Interviewer: Which surface does this antibody Fv cover on its target, the transcription factor Pcc1 from Methanomicrobia?

The target sequence is: MRGRAEIIFELPDSEVVLNALKPELDDDLHRGRVEIRAANNGLLLTVEGDDVVSLRAALNTWLRLVRICVEMIEI

The starting design is: VH: QVQLVQSGAEVKETGESLNISCKVSGNSSTGYWISWVRQMPGNGLEWMGRIYLSVGVTNYRPSFQGHVTISADKSTSTAYLQWRSLKASDTAMYYCARARPLRFGGIVLRYTFDIWGQGTMVTVSS VL: EIVMTQSPLTLPVTPGAPASISCRSSQSLLNFDGKNYLDWYLQKPGQSPQLLIYLASNRASGVPDRFSGSGSGTDFTLKISRVEAEDVGVYYCMQPFYDYDFGQGTRLEIK

Folding the sequences together gives this model.
């Protein structure tokens, strides 16, 4: 049973953040399960999982990655 | 009371450009997806794409990708559907709809269209 | 893309009689949370669509209890226990999973 979830990140430097995240998107562990689209004022993260546990784990991982990228750009 | 108010009917010729609008009134929040839905004469409903007003991110049904442009003005809480060059086959009623999130815990899983605009009739003659 | 197939395409009903509309999806709409993600919309003559049912069986606000939804997986049904004149219009099922696919519509008519 598959699930899909979406998160909107409202942030200014969305293309910079997307470019910092691209290496993680190309990782074999994440391929085909995560999609990120950028716009002027933020990002859309879409994540798929086979069950609620795996979906929640993927969401938590990507929330942490986005936060790290945002903090590194600010420094 | 949140309402979606669409721009008025349009009568155009093939090859002209067009921009129709959908304004969210009654609430200043821009944290919503707005979808565009086409209804060709005598036919059913067809989802075209969506935009998240506050961010500007879009998704399109593949068959509409490149044929229309969806955009937004966050400051006016308005979504737009745009054509660079209209075709006779673009004659249709166009609705906008607000997507209400369906949540599981704190996670948004899906959406339902709980509020619809009144529709904008577009007639394209050659 | 999920193909949504409705039947019948036209449904003439005697006032006061029950009505039943079927919707079949090409893929299961059952999510891992145990819910079926299927909407029903009504478009009355000359009006925009309005939400009737979400999550297969939940009535939207203001929808009379003579409307009920049921089904699971790929097979769904909208029932009207006693059809009234104001129920005339086109009923659409829709899956909100990805690309928001609508059924072709069922036109309910009073005969």
């Amino acid at each position: 049973m598959r699930g899909r979830a979406e998160i909107i990140f409202e942030l200014p430097d969305s293309e910079v953040v997307l470019n910092a995240l691209k290496p993680e998107l190309d990782d074999d562990l994440h391929r085909g399960r995560v999609e990120i689209r950028a716009a002027n004022n933020g990002l859309l993260l879409t994540v798929e999982g086979d069950d609620v546990v795996s979906l929640r784990a993927a969401l938590n991982t990507w929330l942490r990655l986005v936060r790290i990228c945002v903090e590194m750009i600010e420094i | 009371q949140v309402q979606l108010v669409q721009s008025g009917a349009e009568v155009k010729e093939t090859g002209e450009s067009l921009n129709i609008s959908c304004k969210v009134s009654g609430n200043s929040s821009t944290g919503y997806w707005i979808s565009w839905v086409r209804q060709m004469p005598g036919n059913g409903l067809e989802w075209m794409g969506r935009i998240y007003l506050s961010v500007g991110v879009t998704n399109y049904r593949p068959s509409f990708q490149g044929h229309v442009t969806i955009s937004a003005d966050k400051s006016t809480s308005t979504a737009y559907l745009q054509w660079r060059s209209l075709k006779a086959s673009d004659t249709a009623m166009y609705y906008c709809a607000r997507a209400r999130p369906l949540r599981f815990g704190g996670i948004v899983l899906r959406y339902t269209f709980d509020i619809w605009g009144q529709g904008t009739m577009v007639t394209v003659s050659s | 893309e999920i193909v949504m197939t409705q039947s019948p395409l036209t449904l003439p009903v005697t006032p006061g009689a029950p009505a039943s509309i079927s919707c079949r999806s090409s893929q299961s709409l059952l999510n891992f949370d145990g819910k079926n993600y299927l909407d029903w919309y009504l478009q009355k003559p000359g009006q925009s669509p309005q939400l009737l049912i979400y999550l297969a069986s939940n009535r939207a606000s203001g929808v009379p209890d003579r409307f009920s939804g049921s089904g699971s997986g790929t097979d769904f049904t909208l029932k009207i226990s006693r059809v009234e004149a104001e129920d005339v219009g086109v009923y659409y099922c829709m899956q909100p999973f990805y690309d928001y696919d609508f059924g072709q519509g069922t036109r309910l008519e009073i005969k």

Designer: It covers several strands, the N-terminus and a neighboring hydrophobic patch of helix. Every structure and binding outcome here is computed, not measured. Binder residues carry HC or LC for heavy or light chain, and the rest are the target's. Numbering is sequential along each chain.

Interviewer: How does HC R50K/V55S/V108D with LC F32Y fare?

Designer: Initially, HC R50 forms a salt bridge with E6, HC V55 lies against I8 and N41, HC V108 pairs with E6 backbone to backbone, and LC F32 covers the N-terminus and L55. The variant is strongly disfavored by the calculation and has no reliable placement. Aspartate near E6 may be repelled, though no substitution is isolated.

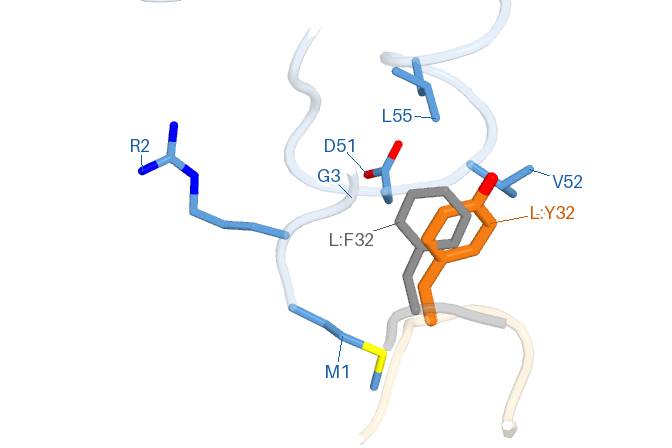
LC F32Y overlaid on the earlier pose near M1, R2 and L55, with the old side chain gray, the new orange and the target blue. These views use one predicted model apiece and draw its polar contacts as dashes; the text goes by what most predictions agree on, which may be fewer bonds.

Interviewer: And HC R50Y/I107V?

Designer: HC R50 pairs with E6, while HC I107 rests on A5 and L59. The calculation strongly disfavors the change, leaving the pose uncertain. Tyrosine cannot form the salt bridge and valine has less reach, so either could be responsible.

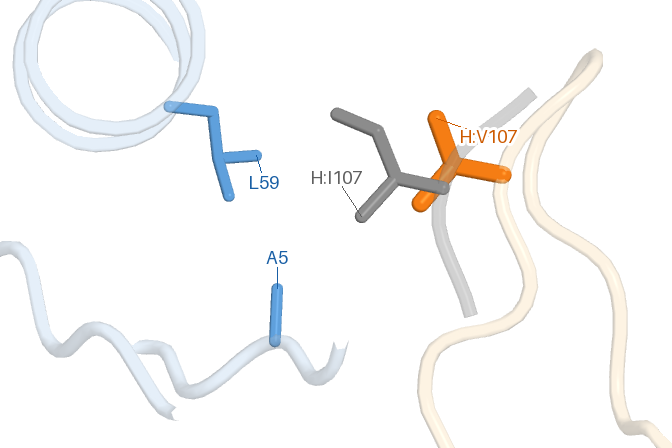
HC I107V overlaid on the earlier pose beside A5 and L59.

Interviewer: What about HC V57N/L109Y with LC Y98I?

Designer: HC V57 sits against R37 and L44, HC L109 grazes R4 and L55, and LC Y98 leans on R4. This is heavily disfavored, with no dependable structure. Polar asparagine may suit L44 poorly, or tyrosine may fit badly in the HC loop.

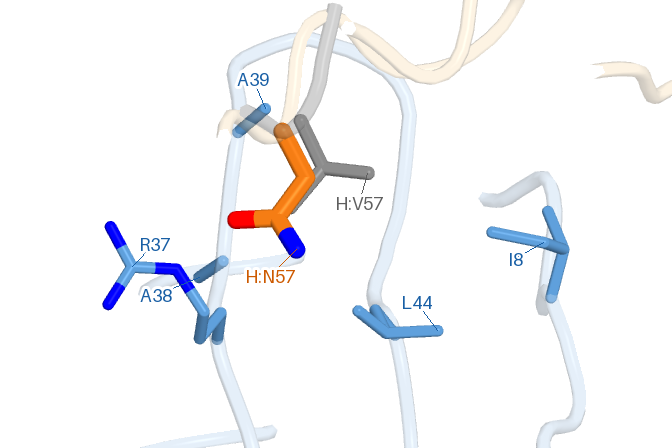
HC V57N overlaid on the earlier pose near R37 and L44.

Interviewer: What happens with HC L53F/Y111S and LC P96L/Y98R?

Designer: HC Y111 hydrogen-bonds to E6 and LC Y98 contacts R4, while the other two have no steady partner. The calculation is about indifferent, so the start remains the running best. HC S111 loses the hydrogen bond. LC R98 gains a salt bridge with E48 but lies near R2 and R4, so attraction and repulsion may cancel.

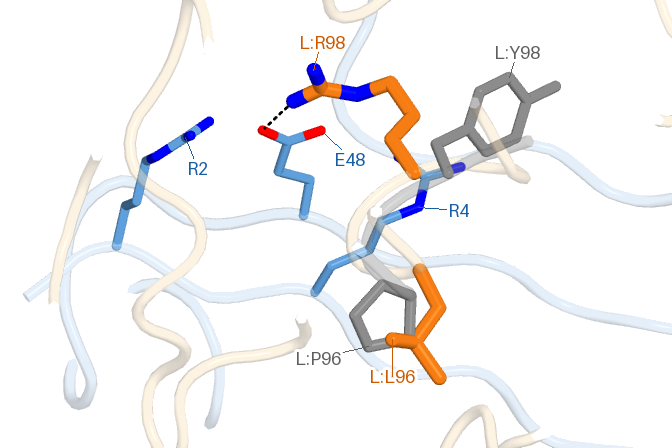
LC P96L/Y98R with R2, R4 and E48.

Interviewer: And HC G56Q/I107K/V108P?

Designer: HC G56 brushes A39, HC I107 meets A5 and L59, and HC V108 bonds to the E6 backbone. The variant is strongly disfavored and cannot be placed with confidence. Plausibly, lysine brings charge into a hydrophobic patch, while proline lacks the amide hydrogen used in strand pairing.

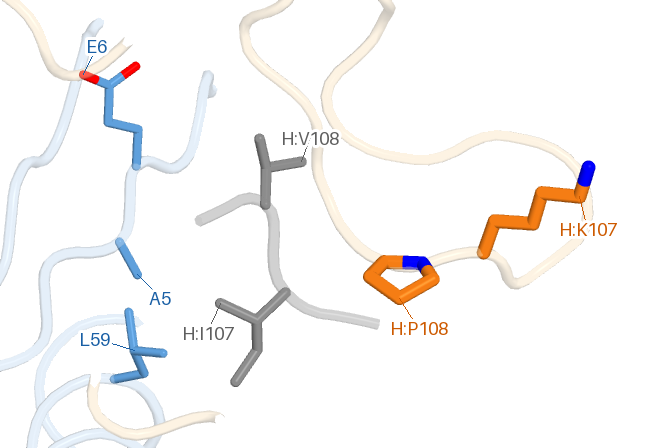
HC I107K/V108P overlaid on the earlier pose near A5, E6 and L59.

Interviewer: How about HC G106L/V108I/Y111S with LC Y98S?

Designer: HC G106 has no stable contact, HC V108 and HC Y111 bond to E6, and LC Y98 rests on R4. The calculation favors this variant, which becomes the running best. HC I108 keeps the backbone bond and adds packing against E6 and I8, while HC L106 grazes E6 and I7. The serines make little contact, but HC W33 reaches I8 and HC R110 forms a salt bridge with E6. Fuller coverage of this strand may explain the gain.

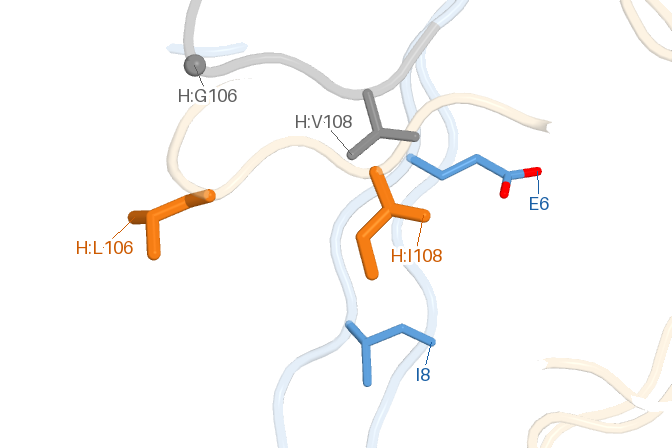
HC G106L/V108I with E6 and I8.

Interviewer: From there, what does HC L102E/I108Y do?

Designer: HC L102 has no steady partner, and HC I108 lies on E6 and I8. The result is neither favored nor disfavored, so the running best stands. Tyrosine retains the backbone bond and the I8 contact, suggesting room for a larger side chain.

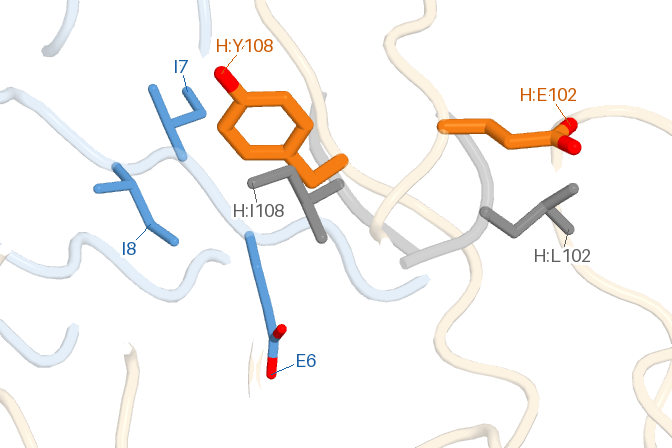
HC L102E/I108Y with E6, I7 and I8.

Interviewer: And HC V57I with LC F97L?

Designer: HC V57 contacts R37 and L44, and LC F97 lies against R2. The pair is disfavored. HC I57 keeps L44 but trades R37 for A39 and L43, and LC L97 makes a backbone hydrogen bond to R4. HC V55 loses its backbone bond with N41, so the extra bulk may displace that loop.

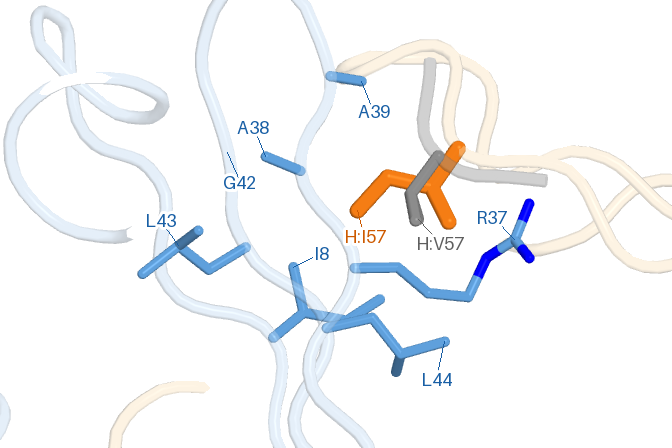
HC V57I among R37, A39, L43 and L44.

Interviewer: What of HC V57I/I108V/R110F with LC N31A?

Designer: HC V57 touches R37 and L44, HC I108 and HC R110 engage E6, and LC N31 bonds to the R4 backbone. The calculation disfavors this set. HC I57 shifts as before, and the N41 bond again disappears. HC V108 and LC A31 only skim the target, and HC F110 holds no contact. The lost polar bonds probably contribute.

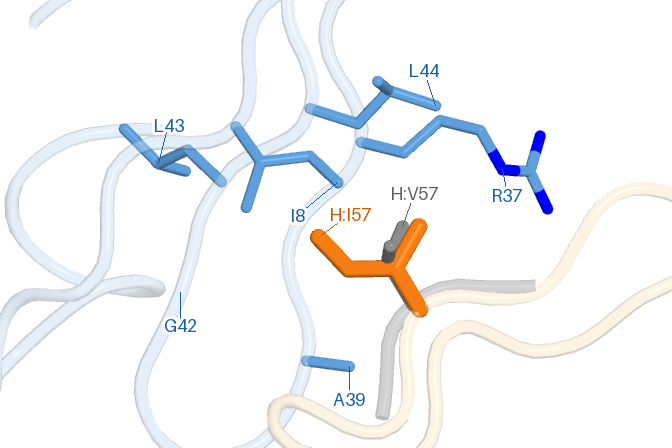
HC V57I near I8, R37, A39 and L44.

Interviewer: How does HC N59Y with LC L30M/N31E/G34F come out?

Designer: HC N59 brushes R37 and L44, LC L30 rests on M1, LC N31 bonds to the R4 backbone, and LC G34 has no regular partner. It is strongly disfavored, with no trustworthy pose. The new rings may crowd their loops, but the cause is unresolved.

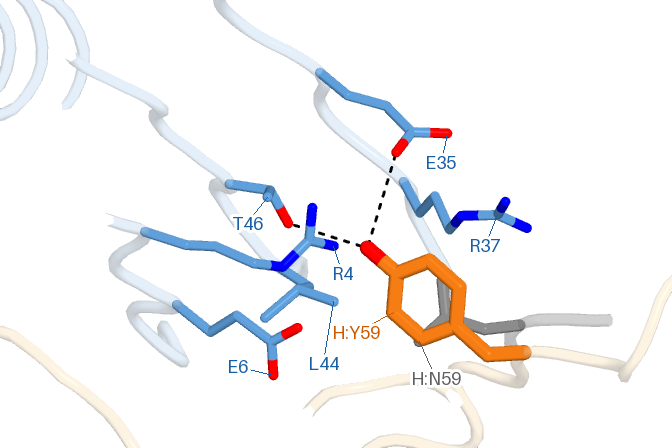
HC N59Y with E6, R37 and L44.

Interviewer: And HC W33Y/I108K with LC F32E?

Designer: HC W33 covers I8 and L44, HC I108 covers E6 and I8, and LC F32 lies on G3 and L55 while pairing with the R2 backbone. The calculation heavily disfavors this and settles on no clear arrangement. Putting charges against hydrophobic surface is a likely cost.

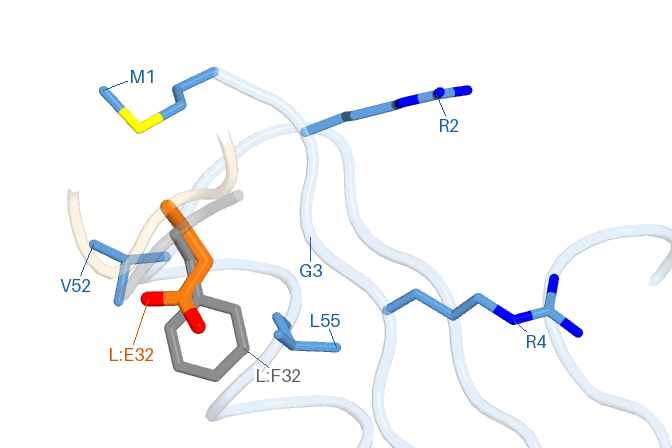
LC F32E near R2, G3, V52 and L55.

Interviewer: What about HC L106H/I107L/L109W with LC F97H?

Designer: HC I107 nestles against A5, I7 and L59, HC L106 and HC L109 skim the strand, and LC F97 meets R2. The variant is disfavored. HC W109 gains A5 and LC H97 meets R4, but HC H106 and HC L107 lose steady contact, and HC I108 leaves I8. Isoleucine's shape may matter at HC 107, although its neighbors change too.

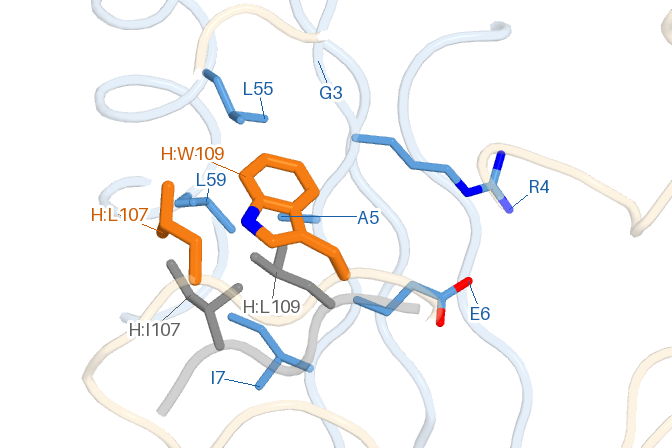
HC I107L/L109W with A5, I7, L55 and L59.

Interviewer: And HC V55K/L109Y?

Designer: HC V55 sits against E10, N41 and G42, and HC L109 lightly touches R4 and A5. This is strongly disfavored, and its placement is unclear. Lysine may be too long for that turn despite the nearby E10. HC L109Y also appears in an earlier strongly disfavored variant, so it is suspect too.

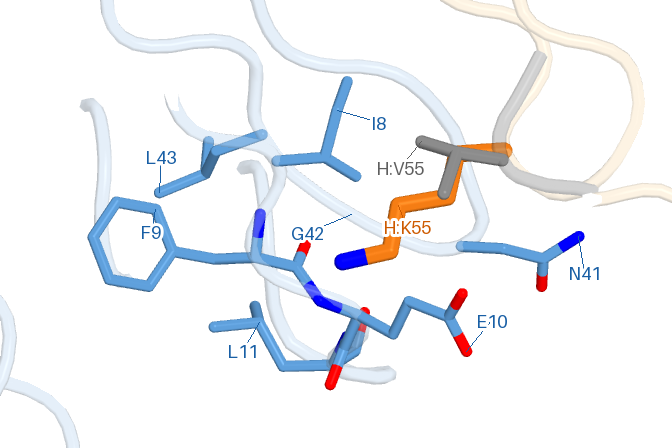
HC V55K overlaid on the earlier pose near E10, N41 and G42.

Interviewer: What comes of HC L53M/A99S/T112G?

Designer: None of the original residues touches the target steadily. The calculation favors the variant, making it the running best. The replacements make no steady contact either, and HC I108 loses its packing on I8, so the contacts do not explain the gain.

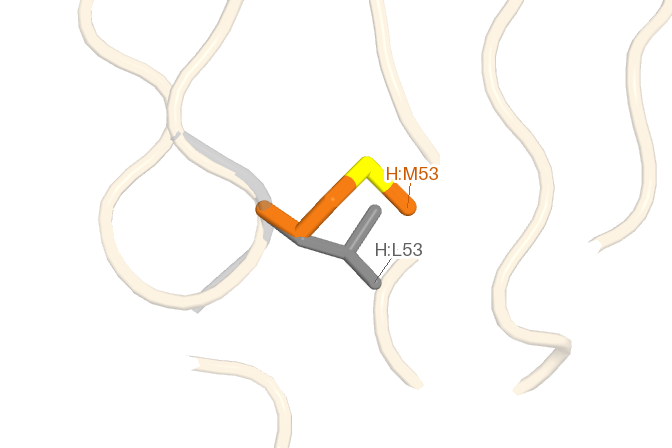
HC L53M, with no target residue close enough to draw.

Interviewer: And HC G31D/R110N?

Designer: HC G31 has no lasting contact, while HC R110 forms a salt bridge with E6 but sits near the positive R4. This is favored and carried forward as the running best. Neither new residue holds a contact, yet HC N59 now packs against R37, HC I108 against I8 and LC S98 against R4, although the N41 backbone bond goes. Relief of repulsion may outweigh the lost salt bridge, but the two substitutions are not separated.

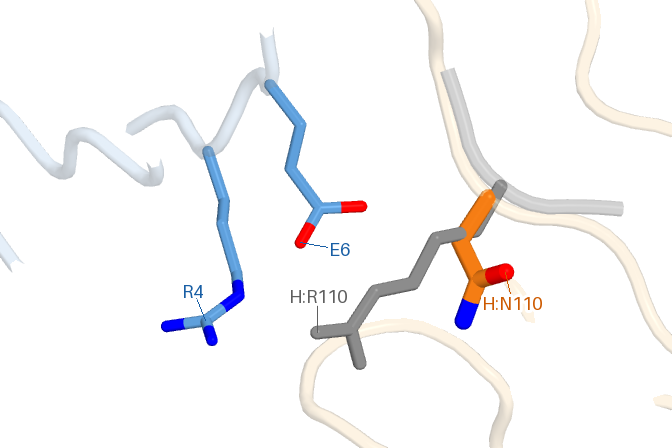
HC R110N with R4 and E6.

Interviewer: How about HC Y52H/L106I with LC F97L/S98H?

Designer: HC Y52 rests on I8, HC L106 on L63, LC F97 on R2 and R4, and LC S98 on R4. The calculation disfavors the combination. Both HC contacts persist, and LC H98 hydrogen-bonds to R4 and E48. However, LC L97 merely grazes R4 and LC S28 loses its bond to R2, so a looser hold on the N-terminus may be the cost.

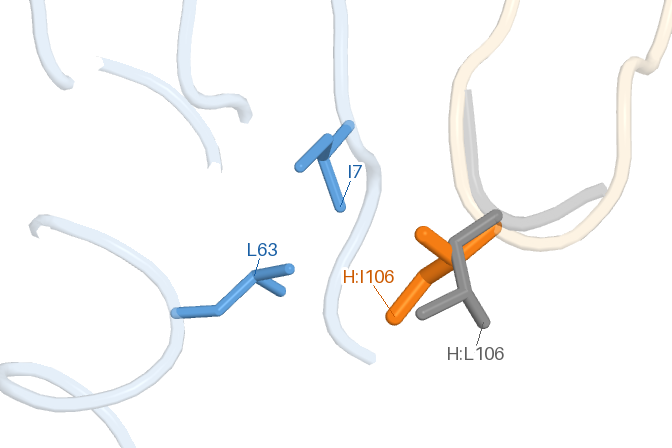
HC L106I beside I7 and L63.

Interviewer: What does HC S54N/N59E/I108L with LC S28E do?

Designer: HC S54 brushes E10 and N41, HC N59 meets R37, HC I108 covers E6 and I8, and LC S28 makes a backbone bond to R2. The variant is disfavored. HC N54 bonds to E10 and HC L108 preserves the isoleucine's contacts. But HC E59 puts negative charge near E6, and both LC E28 and LC F97 lose R2, which probably outweighs the gains.

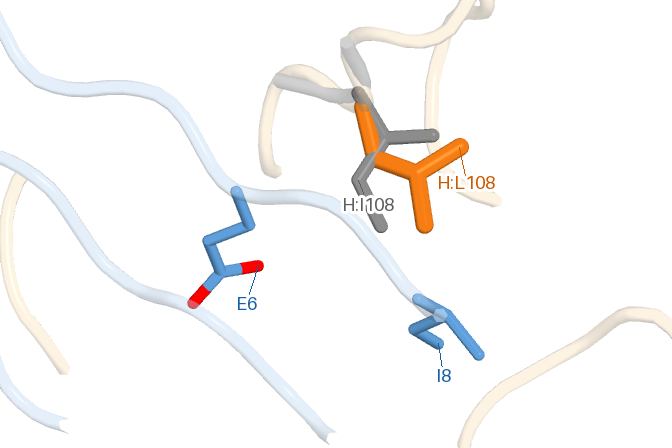
HC I108L with E6 and I8.

Interviewer: Which design is best overall?

Designer: It carries HC G31D/L53M/A99S/G106L/V108I/R110N/Y111S/T112G and LC Y98S. The calculation strongly favors it over the start, with moderate confidence in the predicted interface.

Its sequence is: VH: QVQLVQSGAEVKETGESLNISCKVSGNSSTDYWISWVRQMPGNGLEWMGRIYMSVGVTNYRPSFQGHVTISADKSTSTAYLQWRSLKASDTAMYYCARSRPLRFGLIILNSGFDIWGQGTMVTVSS VL: EIVMTQSPLTLPVTPGAPASISCRSSQSLLNFDGKNYLDWYLQKPGQSPQLLIYLASNRASGVPDRFSGSGSGTDFTLKISRVEAEDVGVYYCMQPFSDYDFGQGTRLEIK

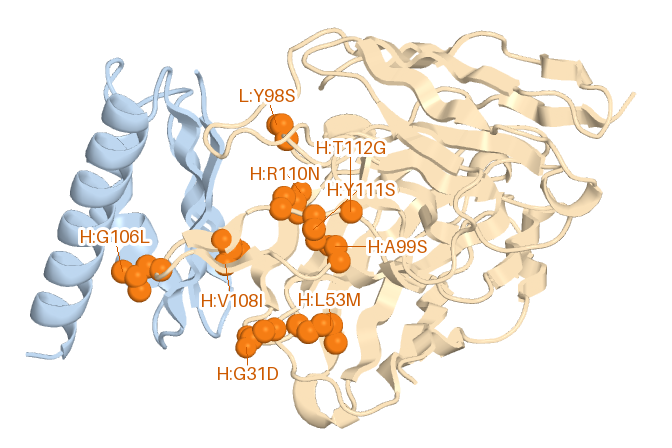
The final complex, with the target pale blue, the binder pale orange and side chains differing from the start as orange spheres.

Interviewer: What does this target want from a binder?

Designer: The predictions favor a hydrophobic HC loop along the strand from A5 to I8, with HC L106 on L63 and HC I107 against A5, I7 and L59. HC 108 pairs with the E6 backbone and suits isoleucine, with tyrosine apparently tolerated. Around them, the favored designs keep the positive HC R50 at E6, the aromatic HC W33 and HC Y52 on L44 and I8, and compact valines at HC 55 and HC 57. At the N-terminus they keep the aromatic LC F32 and LC F97, plus hydrogen bonds from LC S28 and LC N31.

Because the substitutions come in groups, rules for single positions are inferences. Still, the predictions argue against charge at HC 107, HC 108 or LC 32, proline in the paired backbone, extra bulk at HC 57, and like charges beside R4 or E6.